Biochemist: The target is a polyketide cyclase/dehydrase/lipid transport protein, possibly just one domain of it.

Target: MQTDRFDGWIAGVGTAAGLRVVIGHWPRSPFGAFTDVMVERPDGHRILLAPDERVADFVSSTYTFDETRLGPVTHSGSGAEHHVTTVELDLILRVGGRPALGWLLRAVPARLATAPAWIATVDAIARRVLPGVRTTGSAGGGRREYYGARDLHRVEHAVTRWEGEDQGALAPVDPPVRFGFGSTPRVPSLVRITTLVRSTDRSSRLASDP

Starting minibinder: SEYYRYFRKELKKLRKYMTREDMYEFAREYQRFTAENRGKSRREFFRALKRFVRRQYRKYKRRARRR

Structure prediction before any mutation:
């Protein structure tokens, strides 16, 4: 049994133009530090923006896209503001207040919040009371993913340019994105998260290649 | 779109002159470029992008020759 750990955050935003964007920023992972971006256009076309083939292959083993584009995915920022840039995307988001759920998540001790048994228990509860929310599921290649949420903030403001065009004001993630495995909340949010990936054999193991 | 296809094409060519460290530097420079040019019209941004790409070519071709 092998367990690989990702630490970082996931944020989802919608735009007035209808583009919906989900960002994964992982300063610590088996691949080193990286950022990936999932985009769903108003017409439903789903695009993965990934820094290299290893990241793209990993993300695509869990999620579904119509197209993958490799290229630089750059994150910068501190505190409440995050700037994410790819060939196609220029996005700045600002996190705001912490809703009640965010305070509750912070109350859970770190060791418990990142325990697979706890995350699986939370998933059983979430399935019943929070439609579309999942905290565990199968990943491709004999792997299982566990999402241990640590904190939650609303996204208060975002500026989004896509292929050089302003996408308008921050909007709900609506219609819901269709990348698979769990939904992004409709209300634009940033979740600080530890993702655990368990594999049952060595051939499923995520390995960093220098 | 014209902007996306142009930049992807040029980036593919530019990579031929870049080390791994050059790629990281380029990515940061591009992020700075987008920040400096936020608020421009699509046409103005595209013109600025063409100038940016020309500067990057001069820079990395020169470095490649000196290796």
């Amino acid at each position: 049994m092998q367990t690989d750990r990702f630490d970082g955050w996931i944020a989802g935003v919608g735009t007035a133009a209808g583009l919906r964007v989900v960002i994964g920023h992982w300063p610590r992972s088996p691949f080193g530090a990286f950022t990936d971006v999932m985009v769903e256009r108003p017409d439903g076309h789903r695009i993965l923006l990934a820094p290299d083939e290893r990241v793209a292959d990993f993300v695509s083993s869990t999620y579904t896209f119509d197209e993958t584009r490799l290229g630089p995915v750059t994150h910068s920022g501190s505190g409440a503001e995050h700037h994410v840039t790819t060939v196609e995307l220029d996005l700045i988001l600002r996190v705001g207040g912490r809703p009640a759920l965010g305070w509750l998540l912070r109350a859970v001790p770190a060791r418990l919040a990142t325990a697979p048994a706890w995350i699986a228990t939370v998933d059983a509860i979430a399935r019943r009371v929070l439609p579309g929310v999942r905290t565990t599921g199968s990943a491709g290649g004999g792997r299982r993913e566990y999402y241990g949420a640590r904190d939650l903030h609303r996204v208060e403001h975002a500026v989004t340019r896509w292929e050089g065009e302003d996408q308008g004001a921050l909007a709900p993630v609506d219609p819901p994105v269709r990348f698979g495995f769990g939904s992004t909340p409709r209300v634009p949010s940033l979740v600080r998260i530890t993702t655990l990936v368990r594999s049952t054999d060595r051939s499923s193991r995520l390995a960093s290649d220098p | 779109s014209e902007y996306y296809r142009y930049f992807r094409k040029e980036l593919k060519k530019l990579r031929k002159y870049m080390t791994r460290e050059d790629m990281y530097e380029f990515a940061r420079e591009y992020q700075r470029f987008t920040a400096e040019n936020r608020g421009k019209s699509r046409r103005e941004f595209f013109r600025a992008l063409k100038r940016f790409v020309r500067r990057q070519y001069r820079k990395y071709k020169r470095r490649a020759r000196r290796r």

How does the binder sit?

Structural biologist: Its helices lie against the target's strands and loops. On helix 1, Y3 and Y4 contact target E163, F7 meets V87, and R8 forms a salt bridge with E88. On helix 2, Y30 and Q31 rest on target T85. Further along, R38 and R42 pair with target D90 and E165. All structures and interface outcomes here are computed, not measured.

Biochemist: What does Q31->R do?

Structural biologist: It is predicted to weaken binding sharply. Q31 hydrogen-bonds to target S76, T85 and the backbones of T74 and H83. Arginine yields no reliable pose, perhaps being too long for this site.

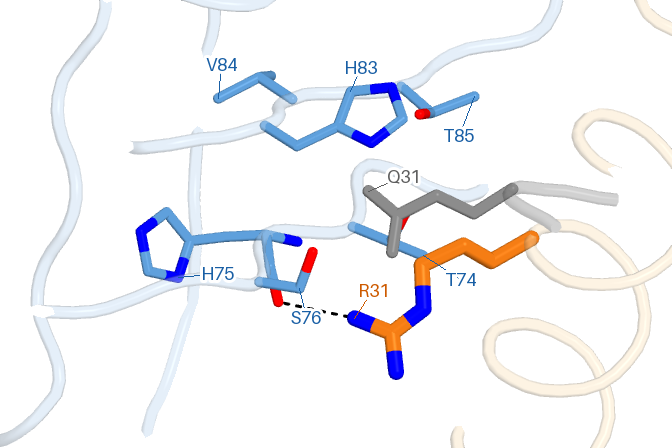
Q31->R near target T74, S76, H83 and T85, with the old side chain gray, the new one orange and target residues blue. In every panel, a dashed line is a polar contact in that particular model; a bond that most other predictions lack is treated as absent in the text.

Biochemist: And Q31->Y?

Structural biologist: Also computed to be highly unfavorable, with an uncertain placement. A bulky ring probably cannot reproduce the amide's hydrogen bonds.

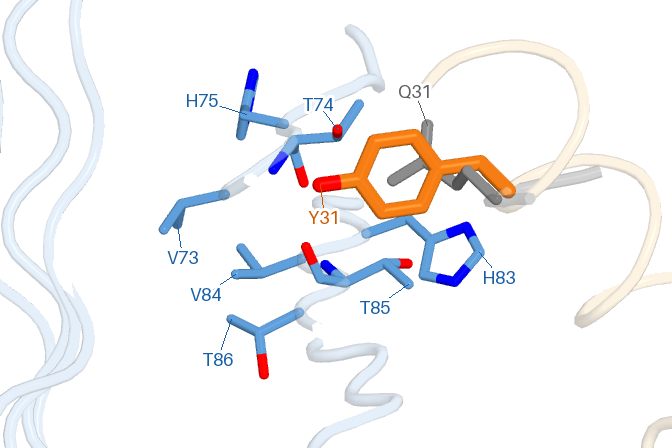
Q31->Y laid onto the earlier design's pose, near target T74, H83 and T85.

Biochemist: What about K40->R, in the binder's loop?

Structural biologist: Predicted binding is essentially unchanged. Lysine grazes target R161, while the arginine variant hydrogen-bonds to it through the binder's backbone, which requires no particular side chain.

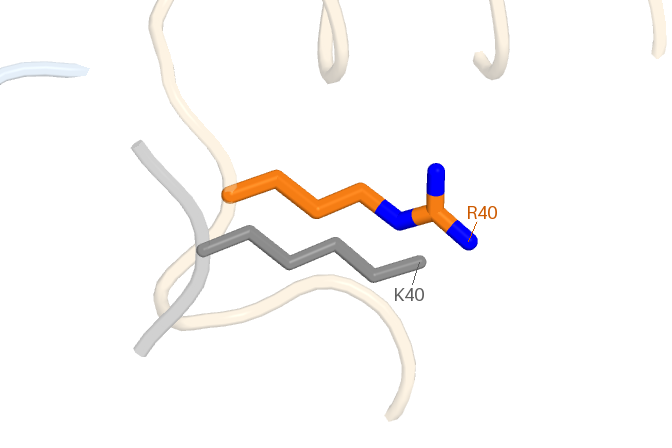
K40->R, with no target residue close enough to draw.

Biochemist: A27->Y, on helix 2?

Structural biologist: It is computed to be neutral. Alanine only brushes target P72 and T74. Tyrosine packs against P72, but binder L11 loses that contact and Y30 leaves target T85, so gains and losses may cancel.

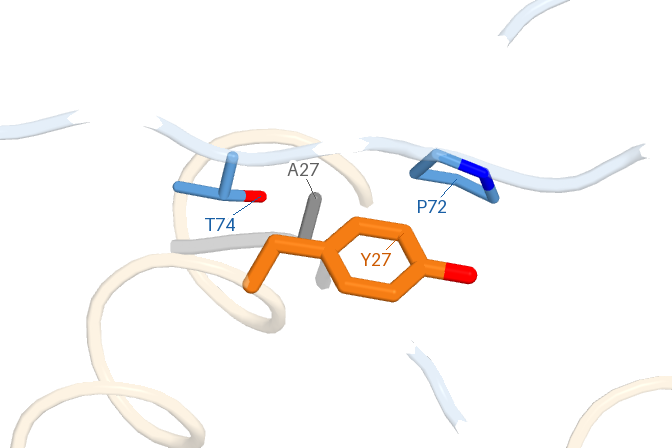
A27->Y beside target P72 and T74.

Biochemist: R8->H together with R28->A?

Structural biologist: This candidate underperforms in silico and has no dependable pose. R28 hardly reaches target T74 and S76, whereas R8 engages R69, L70, V87 and E88. Losing R8 is the likelier cause, though the pair cannot establish that.

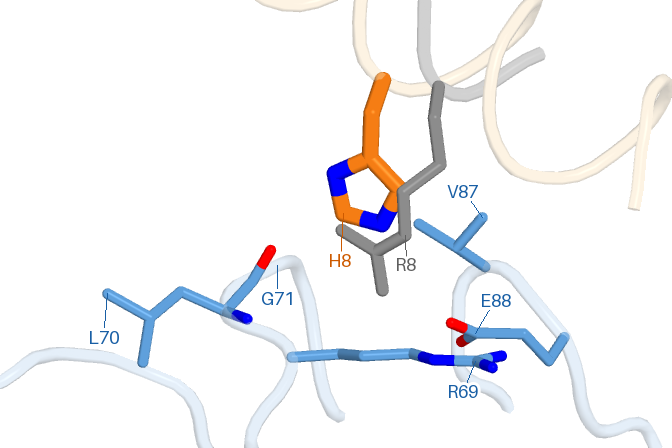
R8->H near target R69, L70, V87 and E88.

Biochemist: A35->G?

Structural biologist: Affinity is expected to stay about level. Alanine's glancing contact with target H83 disappears, so that methyl group seems to contribute little.

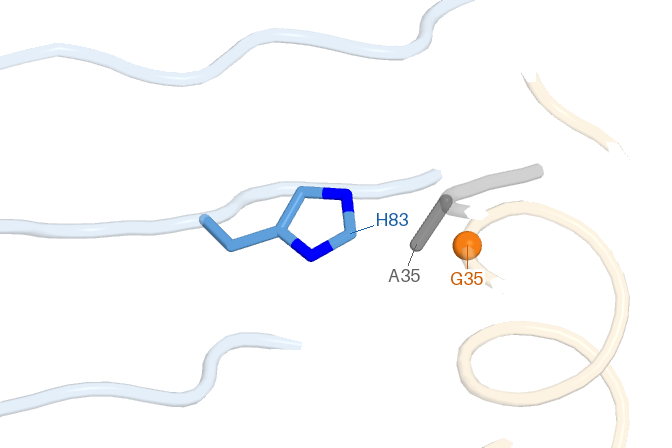
A35->G beside target H83.

Biochemist: R15->L with A35->R?

Structural biologist: Together they are predicted to diminish binding greatly, leaving the pose unresolved. Binder R15 has no stable contact and A35 merely skims target H83, so the old contacts do not explain it.

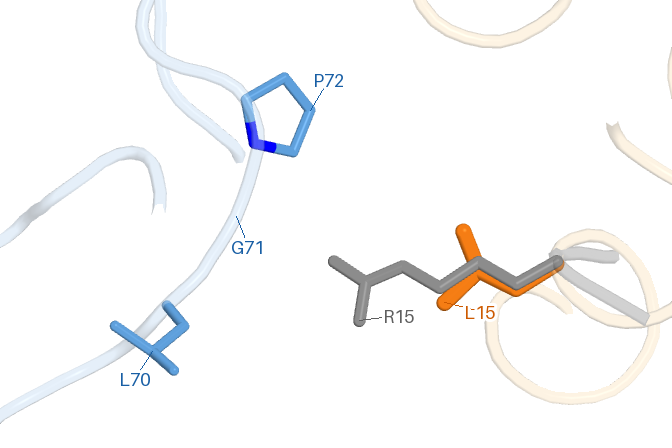
R15->L laid onto the earlier design's pose, near target L70, G71 and P72.

Biochemist: How does K40->H fare?

Structural biologist: It performs much the same in silico. As with arginine, a backbone hydrogen bond replaces lysine's faint contact with target R161.

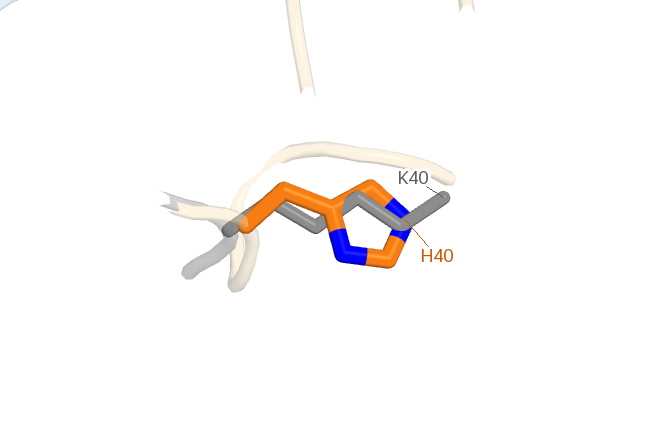
K40->H, with no target residue within drawing range.

Biochemist: And reversing the charge, K40->E?

Structural biologist: Again, computed binding hardly moves. The same backbone bond to target R161 appears, with no salt bridge, suggesting that charge matters little here. The starting design remains the best so far.

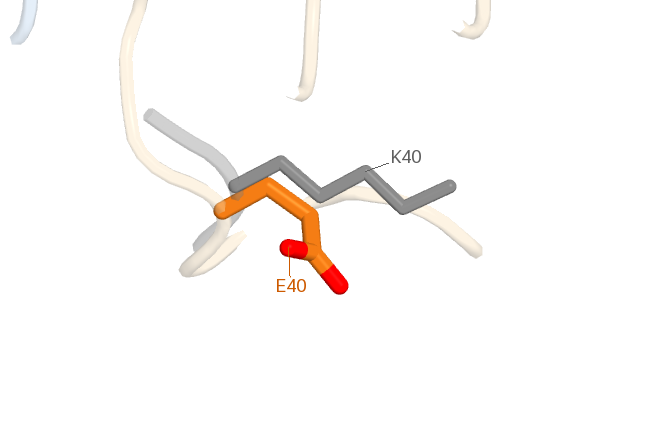
K40->E, with no target residue near enough to show.

Biochemist: R28->Q, on helix 2?

Structural biologist: That is predicted to strengthen binding substantially, making it the best design so far. Arginine skims target T74 and S76, and glutamine makes no lasting contact. Binder Y3 gains a hydrogen bond to the target's G164 backbone, while Y4 stops packing on R69. These shifts do not readily explain so large a gain.

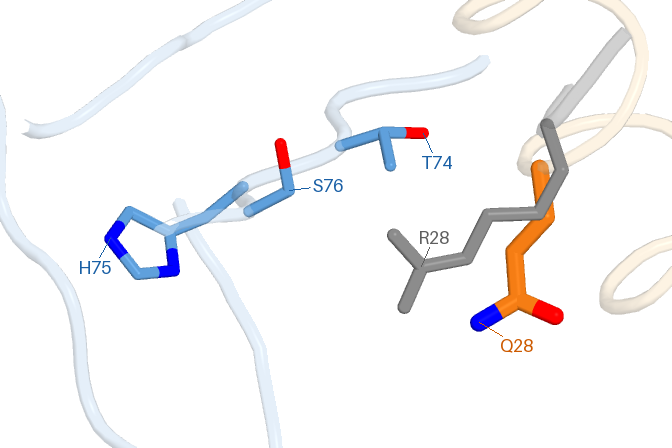
R28->Q near target T74, H75 and S76.

Biochemist: Keeping Q28, what about R15->S with Q31->R?

Structural biologist: The pair is expected to reduce affinity severely, and no convincing pose emerges. R15 has no firm contact to lose, but Q31 has its polar network around target S76 and T85. Q31->R alone behaved similarly, so it probably suffices.

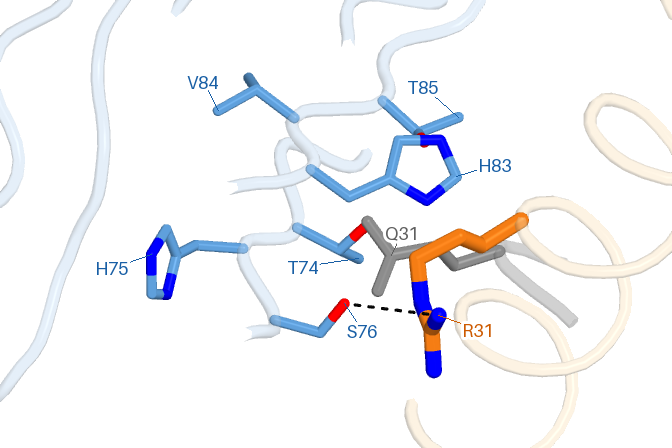
Q31->R near target T74, S76, H83 and T85.

Biochemist: R38->F, in the loop?

Structural biologist: It is computed to be very unfavorable. Arginine hydrogen-bonds to target H83, pairs with D90 and packs against I92. Phenylalanine contacts D90, I92 and V159, but leaves the acid without its charged partner, a likely cost.

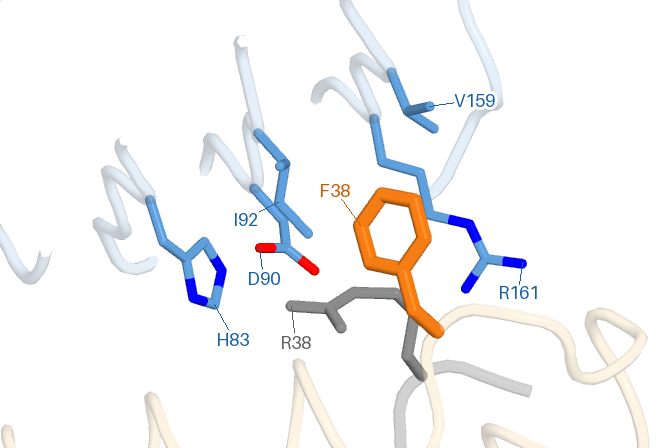
R38->F among target H83, D90, I92 and V159.

Biochemist: Q31->N?

Structural biologist: It underperforms markedly in silico. The shorter amide hydrogen-bonds to target S76, H83 and T85, but loses glutamine's packing and its bonds to the T74 and H83 backbones. It may lack reach in this setting.

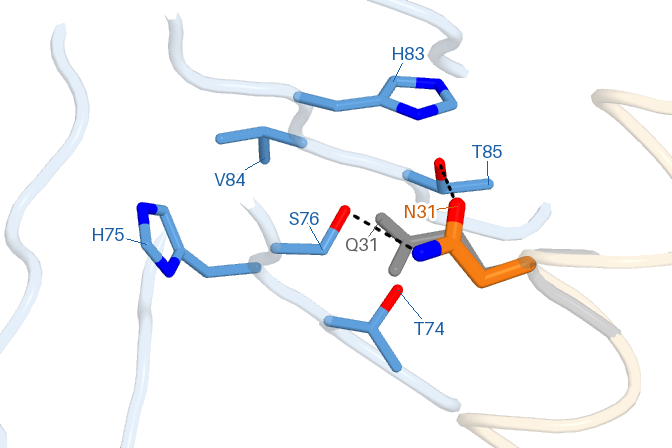
Q31->N near target T74, S76, H83 and T85.

Biochemist: R8->Y, on helix 1?

Structural biologist: Binding is predicted to weaken considerably. Tyrosine still packs against target R69 and V87, but the salt bridge with E88 becomes a hydrogen bond, and the bond to the L70 backbone goes. Arginine's charge and reach appear useful.

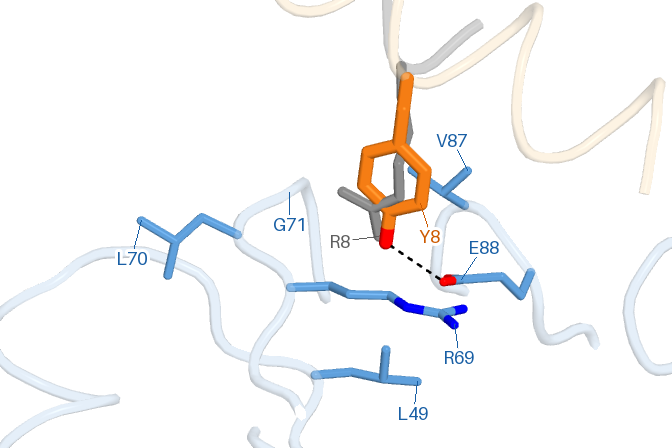
R8->Y near target R69, L70, V87 and E88.

Biochemist: L11->V with A27->G?

Structural biologist: This candidate outperforms the best design so far in silico and replaces it. Position 11 shifts from target P72 to V87. Where alanine barely met the target, glycine's backbone hydrogen-bonds to T74. Binder R15 now packs against target L70 and R20 pairs with D52, while R8 lets go of R69 and L70. Smaller side chains may permit a closer fit, but neither substitution can be credited alone.

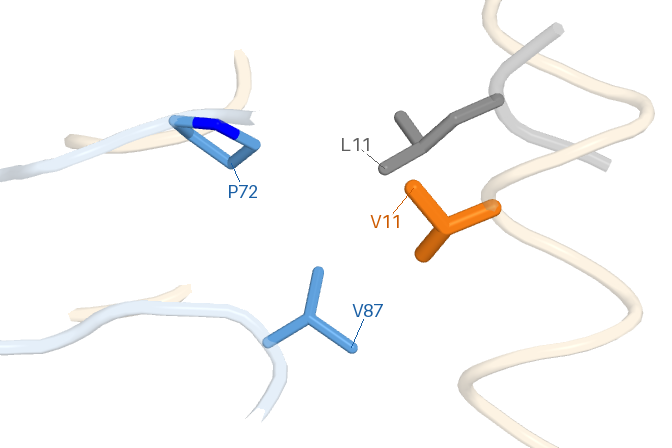
L11->V near target P72 and V87.

Biochemist: With those carried forward, R15->W?

Structural biologist: A large drop in affinity is expected. R15 now both packs against target L70 and hydrogen-bonds to its backbone. Tryptophan lies against G71 and P72 instead, which apparently cannot compensate.

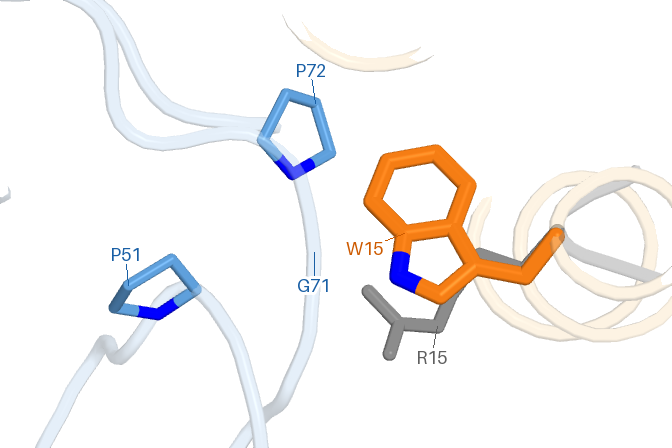
R15->W near target P51, G71 and P72, with the old binder laid onto the new pose.

Biochemist: And Q31->N in this background?

Structural biologist: Here it is predicted to boost binding, and it is kept. Asparagine again gives up glutamine's backbone bonds and hydrogen-bonds to target S76, H83 and T85, but now retains packing against T74 and H83. Binder T34 also gains a hydrogen bond to H83. The only differences from the earlier asparagine candidate are V11 and G27, which may bring helix 2 close enough for a shorter amide.

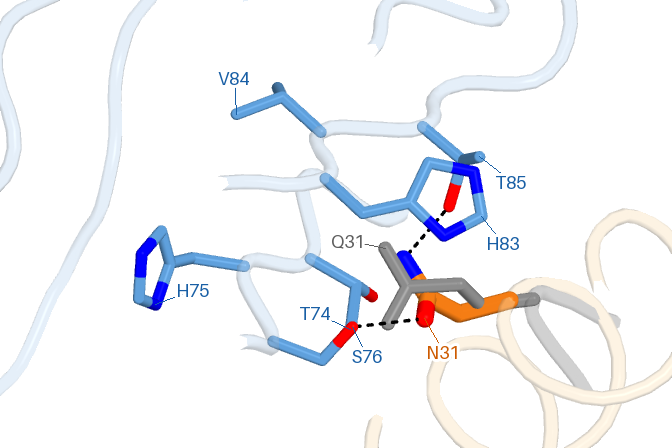
Q31->N beside target T74, S76, H83 and T85.

Biochemist: Which design is best overall?

Structural biologist: The one carrying L11->V, A27->G, R28->Q and Q31->N. It far outperforms the start in silico, with a confidently predicted interface.

Final design: SEYYRYFRKEVKKLRKYMTREDMYEFGQEYNRFTAENRGKSRREFFRALKRFVRRQYRKYKRRARRR

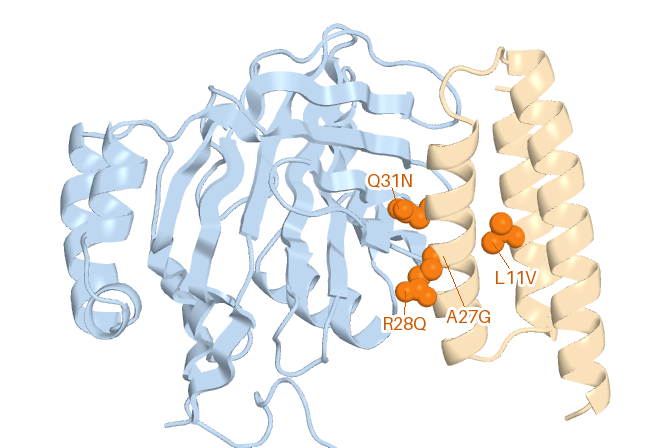
The whole final complex, with the target pale blue, the binder pale orange and side chains that differ from the start as orange spheres.

Biochemist: So what does this target want from a binder?

Structural biologist: The predictions favor an amide at binder position 31, facing target S76, H83 and T85, with asparagine preferred only alongside V11 and G27. They favor glutamine over arginine at 28, arginine at 38 for target D90, and arginine at 15 for the L70 backbone. R8 is preferred to tyrosine, though it lacks a steady contact in the final model.

Around these, binder Y4, F7 and V11 cover target V87, M23 and F26 cover P72, Y30 rests on T85, and R42 pairs with E165. Position 40 tolerates either charge. The predictions argue against arginine or tyrosine at 31, and against trading the arginines at 8, 15 and 38 for aromatic rings.